Designing a nanobody against a head decoration protein

The target is a head decoration protein from Negativicutes, or possibly one domain of it. The site consists mostly of loops, which mix glycine-rich stretches with charged side chains, together with a little strand surface.

Target sequence: MAELVQNVSSQNFDGLIGGTYPHLLTAGVTIVAGAGALKRGTVLGKVSASGKYTTADSSKTDGSQTGCAILINDVDASGEDDVVTEAYVAGMFNADKLIFGSSDTRAKQEDNLVLHNIYLTANH

The binder is a nanobody, numbered sequentially along its chain rather than by an antibody convention.

Starting sequence: EVQLVESGGGVVQPGGSLRLSCVASRIIYNLGIVAWYRQTPGNQRDWLATISSGGSTYYADSVKGRFTVSRDNAKNTVYLQMNSLRPEDTALYYCRDRPLDYWGQGTLVTVSS

In silico complex, binder last:
């Protein structure tokens, strides 16, 4: 209980977190090798059959078209291996600080994120 | 089940070039992030290069400057252009779809005088 509350204030150094409700939840995720260098705040989608994550891309059909997590820390998935890291899987986030794939927008992903308990601030 | 299919292997002299191709066995499956590997008998597969769905490329140091990975999304095909080939490049070459970890059977490249 105290860990979750404490993490909210220290995790918002860049304004990514848009509020305290719903509470931030985190989970371990595996980023696919070849996803490239990803920044904190990247919207992630899950490849359904493997459970691996990459930048959400609404043009896909493998499950990763659906944004469902927000990357917590910068990672470099440009090498040979998948990268194990953490992502937010619930919370309220400042939409202006999210990073969408080059073919995606807030408009394309917001409903997907809401279905995964990831809510965006209305005015940013 | 989807398998990847490599082609373009063969015998070439040192200093020569080859272009390998990688396709999916089913037309409906669009290739995602694709990586190339090679393997000599008794050794693990060595990673060579990866291309993202959007075309970003990443290379192992051992092949930078000599090998180029590319893709043609309209043909759902990934290529490995291998230049300045050396005898140590002789191996079985595989492609791998990284999001779902589909592999091919491999295509043999032999570099010998």

Every structure and outcome here is computed, and nothing has been measured. Each candidate carries swaps in the binder and is compared with the parent sequence, the best design so far.

We begin with T50Q+P99V. Thr50 in CDR2 grazes target Gly34, while Pro99 in CDR3 rests against target Val47 and hydrogen-bonds through its backbone to target Ser50. The binder bearing both swaps is predicted to engage the target far less tightly than the parent sequence does. No reliable pose emerges, and either swap could be responsible.

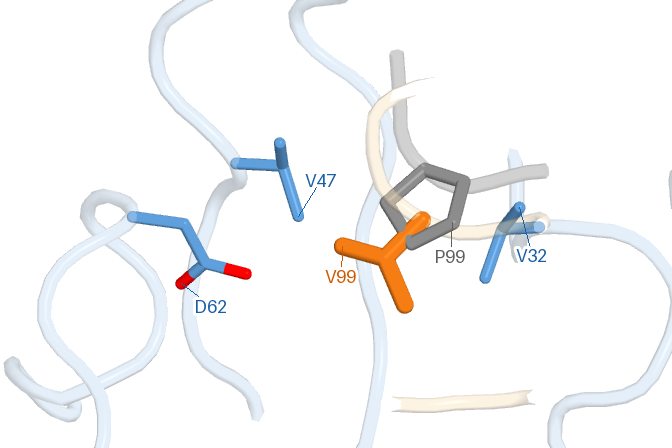
P99V near target Val32, Val47 and Asp62, with the old side chain gray, the new one orange and target residues blue. Each close-up shows one of several predicted models, with close polar atoms joined by dashes; only those that persist from model to model count as bonds in the text.

Next is G32D, in CDR1, where the glycine only brushes target Lys60. With this swap included, the binder is expected to outbind the parent sequence. Asp32 forms a salt bridge with Lys60, which apparently outweighs the like charge of nearby target Asp62. G32D is carried forward.

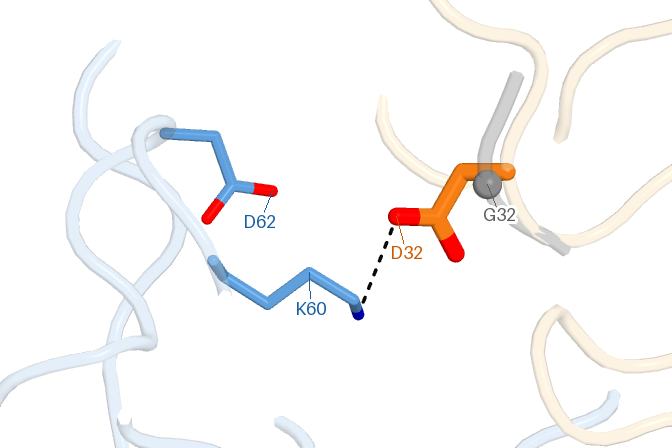
G32D with target Lys60 and Asp62.

D32E lengthens the acid that pairs with target Lys60. Predicted affinity declines from that of the parent sequence. Glu32 keeps the salt bridge and also lies against the lysine, so the contacts do not explain the loss. Holding a more flexible side chain in place may cost more.

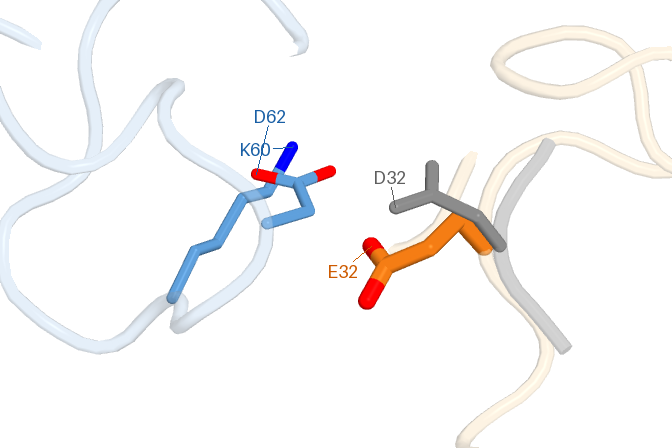
D32E with target Lys60 and Asp62.

S53Y+Y58L alters CDR2, where Ser53 skims target Lys60 and Tyr58 covers target Gly34, Gly36 and Ser78. Introduced into the parent sequence, the pair produces a loss in modelled binding. The pose shifts: Tyr53 meets target Asp57 and Lys60, and binder Asn30 reaches target Ser59 and Thr61, but Leu58 retains only Ser78. Binder Trp47 leaves target Gly79, and binder Arg98 loses its backbone hydrogen bond to target Lys52. Leucine may cover the glycines less well than a ring, though neither swap is isolated.

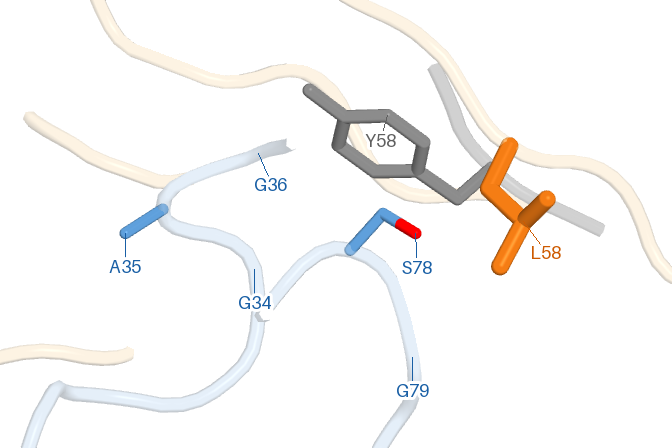
Y58L beside target Gly34, Gly36, Ser78 and Gly79.

D101E changes the CDR3 aspartate that forms a salt bridge with target Lys52. The calculation suggests much poorer binding. The bridge survives, but Glu101 lies near target Asp82, and binder Arg98 loses its backbone bond to Lys52. The extra length probably carries the charge too close to another acid.

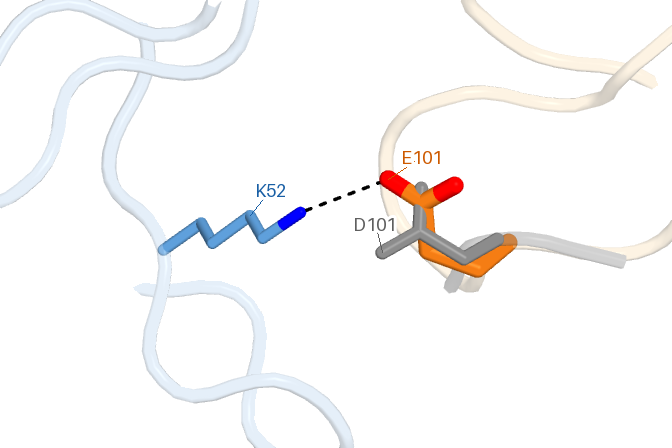
D101E with target Lys52.

G54D+Y58W returns to CDR2. Gly54 has no lasting target contact, and Tyr58 lies over target Gly34, Gly36 and Ser78. Grafting the pair onto the parent sequence improves its predicted grip. Trp58 keeps those contacts and adds target Gly79, whose backbone now hydrogen-bonds to binder Trp47 and Thr50, although binder Leu100 loses target Ala49. Glycines leave backbone exposed for a broad ring to lie on, and Asp54 makes no steady contact, so tryptophan is the likelier contributor, without proof. Both swaps are carried forward.

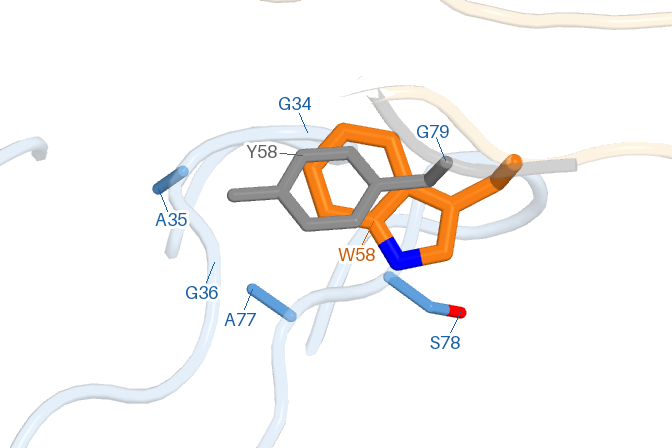
Y58W beside target Gly34, Gly36, Ser78 and Gly79.

I33L+D101L replaces CDR1's Ile33, which sits against target Gly34, and Asp101, the partner of target Lys52. This candidate is predicted to engage the target far less tightly than the parent sequence, and its placement is uncertain. Leucine cannot form the salt bridge, but the changed branching at position 33 may matter too.

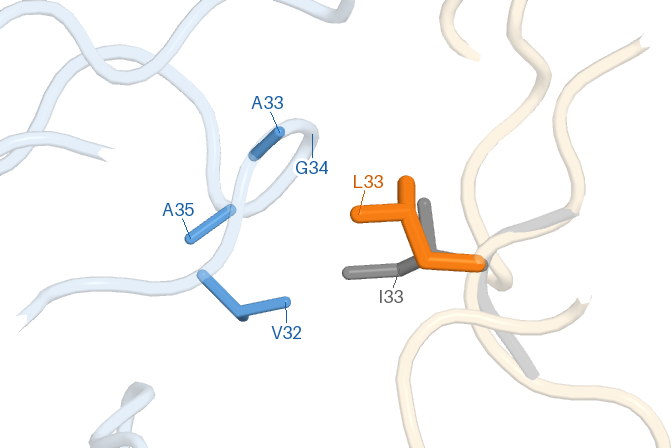
I33L overlaid on the parent pose, near target Ala33, Gly34 and Ala35.

P99D changes a proline that now touches both target Val32 and Val47 and keeps its backbone bond to target Ser50. With this swap, the binder is expected to fall far short of the parent sequence. No dependable pose is found. A charge probably suits the valines poorly, and the loop also loses proline's stiffness.

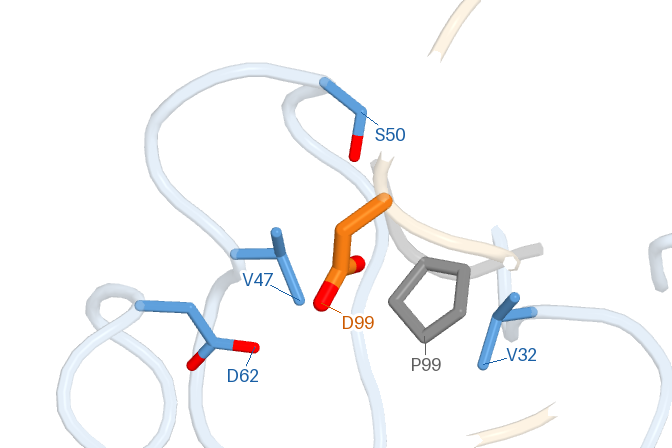
P99D overlaid on the parent pose, near target Val32, Val47, Ser50 and Asp62.

D101Y puts an aromatic ring in place of the acid facing target Lys52. Computed affinity drops steeply from that of the parent sequence, and the model cannot settle on an arrangement. Tyrosine is bulky and uncharged, so it presumably cannot replace a short ion pair.

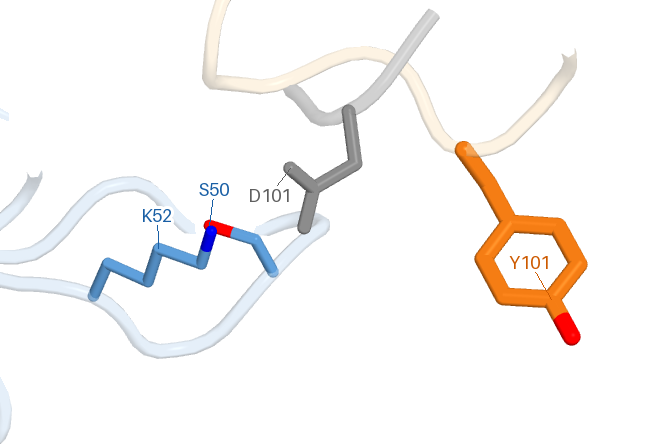
D101Y overlaid on the parent pose, near target Ser50 and Lys52.

D32Y+P99V replaces Asp32, paired with target Lys60, and Pro99, against target Val32 and Val47. Together they produce a large loss in predicted binding. Tyr32 touches Lys60 without a salt bridge. Val99 keeps target Val47 and Ser50 but not Val32, and binder Leu100 comes off Val47. Both the charged and the nonpolar contacts suffer, so either swap may contribute.

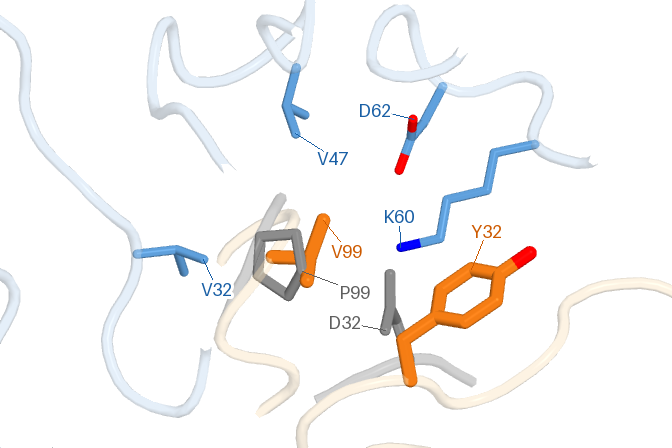
D32Y+P99V with target Val32, Val47, Lys60 and Asp62.

S52L enlarges a CDR2 serine that makes only glancing contact with target Gly34. Modelling suggests much poorer binding and offers no trustworthy pose. There may be too little room for leucine, or the serine may help shape its own loop.

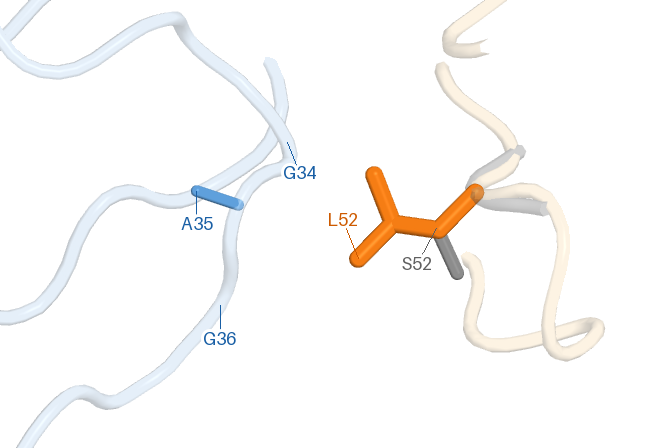
S52L overlaid on the parent pose, near target Gly34, Ala35 and Gly36.

I33L+P99F changes the isoleucine on target Gly34 and the proline on target Val32 and Val47. Grafting these onto the parent sequence greatly loosens its predicted grip. The binder has no clear placement. Both positions stay nonpolar, which suggests that shape matters at one or both.

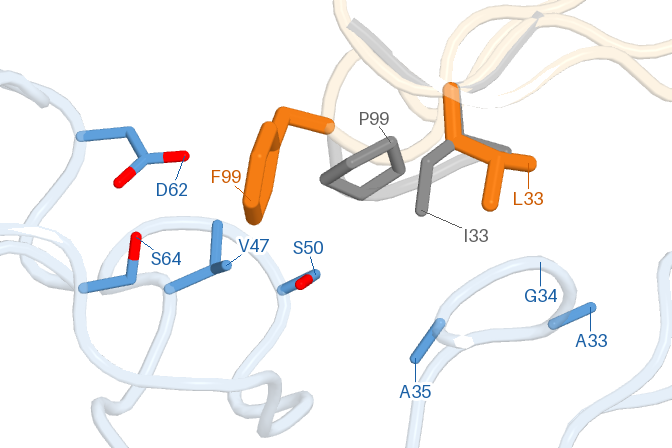
I33L+P99F overlaid on the parent pose, near target Gly34, Val47 and Ser50.

S52A+D101N trims Ser52, at the edge of target Gly34, and neutralizes Asp101, opposite target Lys52. This binder is predicted to hold the target far less tightly than the parent sequence. Ala52 still grazes Gly34, but Asn101 finds no stable partner, and binder Trp47 and Thr50 lose their hydrogen bonds to target Gly79. Asparagine is about the size of aspartate, which points to the missing charge, although S52A may share the blame.

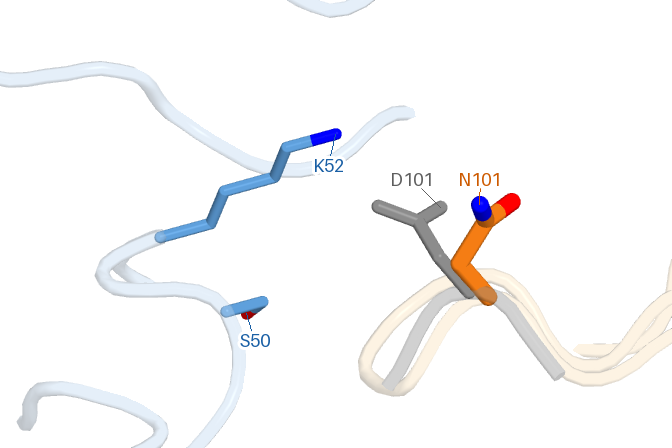
D101N with target Ser50 and Lys52.

S52K+R98E changes Ser52, beside target Gly34, and CDR3's Arg98. The arginine sits near the like charge of target Lys52, but forms a salt bridge with target Asp82 and a hydrogen bond to the backbone of target Glu80. With these swaps, the binder is expected to underperform the parent sequence badly. The pose moves, neither new residue keeps a contact, and the hydrogen bonds to target Gly79 disappear. Glu98 would plausibly be repelled by Asp82, though Lys52 on the binder may also interfere.

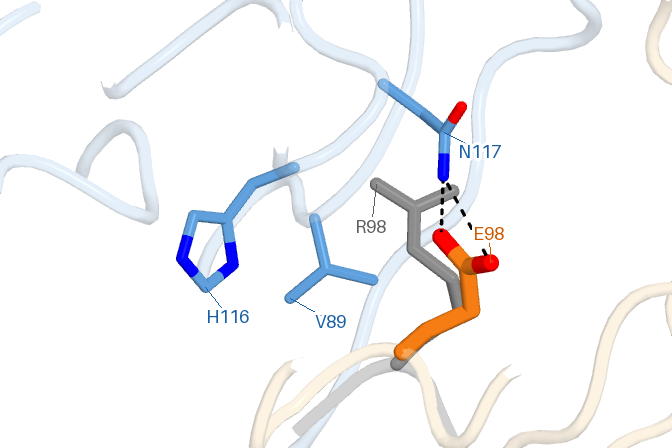
R98E with the old binder laid onto the new pose, near target Val89, His116 and Asn117.

I33L+P99V makes two modest nonpolar changes, at the contacts with target Gly34 and with target Val32 and Val47. Predicted affinity falls far below that of the parent sequence, with no convincing pose. Neither swap has been tried alone, so their effects cannot be separated.

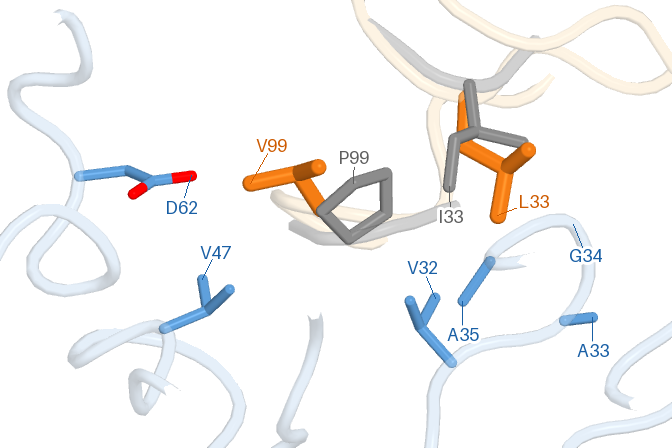
I33L+P99V overlaid on the parent pose, near target Val32, Gly34 and Val47.

P99W replaces only the proline lying against target Val32 and Val47. It produces a large loss in computed binding and leaves the pose unresolved. Since both acidic and aromatic replacements fare badly on their own, proline's compact shape and backbone constraint seem to be what counts.

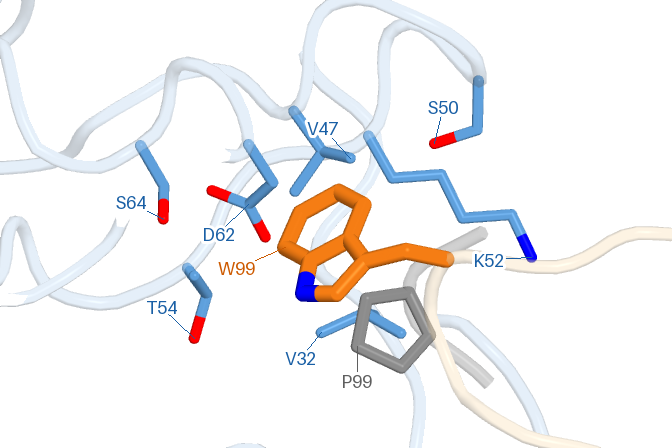
P99W overlaid on the parent pose, near target Val32, Val47, Ser50 and Lys52.

R98V shortens the residue that reaches target Glu80 and Asp82. The prediction suggests much poorer binding, without a credible pose. Valine removes a positive charge near target Lys52, but arginine's salt bridge and hydrogen bond are apparently worth more.

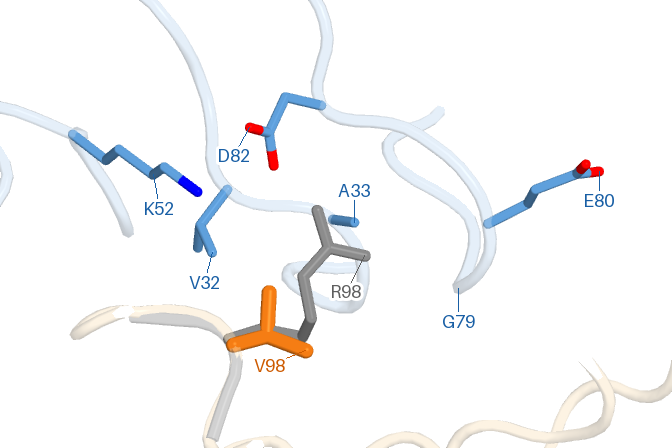
R98V overlaid on the parent pose, near target Lys52, Glu80 and Asp82.

R98F+P99A changes adjacent CDR3 residues, one facing target Glu80 and Asp82, the other target Val32 and Val47. The pair sharply loosens the modelled grip, and no pose can be trusted. Phenylalanine cannot form a salt bridge and alanine frees the backbone, so either could account for it.

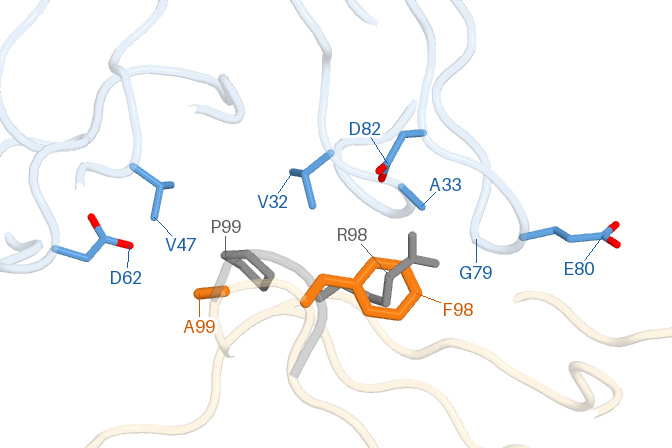
R98F+P99A overlaid on the parent pose, near target Val32, Val47, Glu80 and Asp82.

T50W+L100V replaces Thr50, hydrogen-bonded to the backbone of target Gly79, and CDR3's Leu100, against target Val47. This candidate is predicted to engage the target far less tightly than the parent sequence, and its pose is unreliable. Tryptophan may crowd the Gly79 loop, or the shorter valine may not reach Val47.

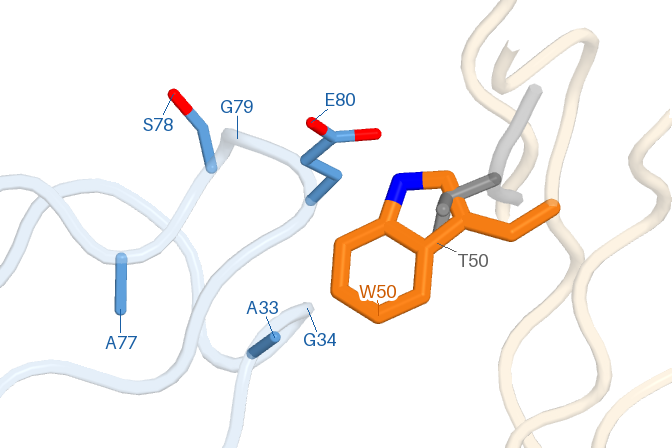
T50W near target Gly34, Ser78, Gly79 and Glu80.

The best design overall is G32D+G54D+Y58W. It is predicted to bind far better than the starting nanobody, and its interface is modelled with confidence.

Final sequence: EVQLVESGGGVVQPGGSLRLSCVASRIIYNLDIVAWYRQTPGNQRDWLATISSDGSTWYADSVKGRFTVSRDNAKNTVYLQMNSLRPEDTALYYCRDRPLDYWGQGTLVTVSS

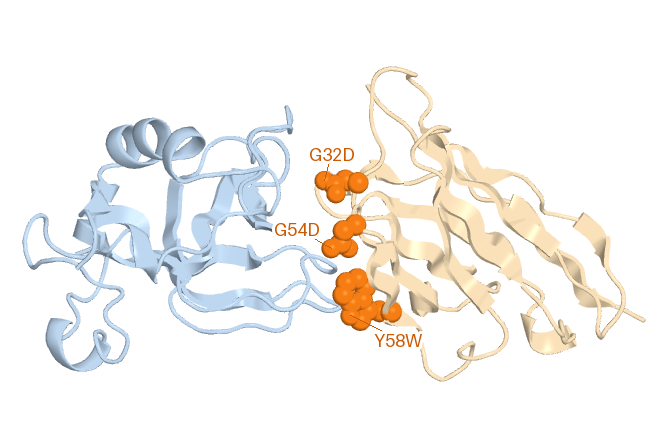
The final complex, with the target pale blue, the binder pale orange and the side chains that differ from the start as orange spheres.

For this target, the predictions favor short acids opposite its lysines, with binder Asp32 at Lys60 and binder Asp101 at Lys52, and an arginine at binder position 98 to reach target Glu80 and Asp82. They favor proline at position 99 against target Val32 and Val47. Over the target's glycine-rich loops they favor a broad aromatic at position 58, with binder Trp47 and Thr50 bonding to the backbone of target Gly79, although Trp58 is only ever tested alongside Asp54. Binder Ile33 and Leu100 supply nonpolar contact and are best kept, on the weaker evidence of paired swaps. The predictions argue against lengthening either acid, removing the charge at 98 or 101, replacing Pro99, or adding bulk at binder position 52.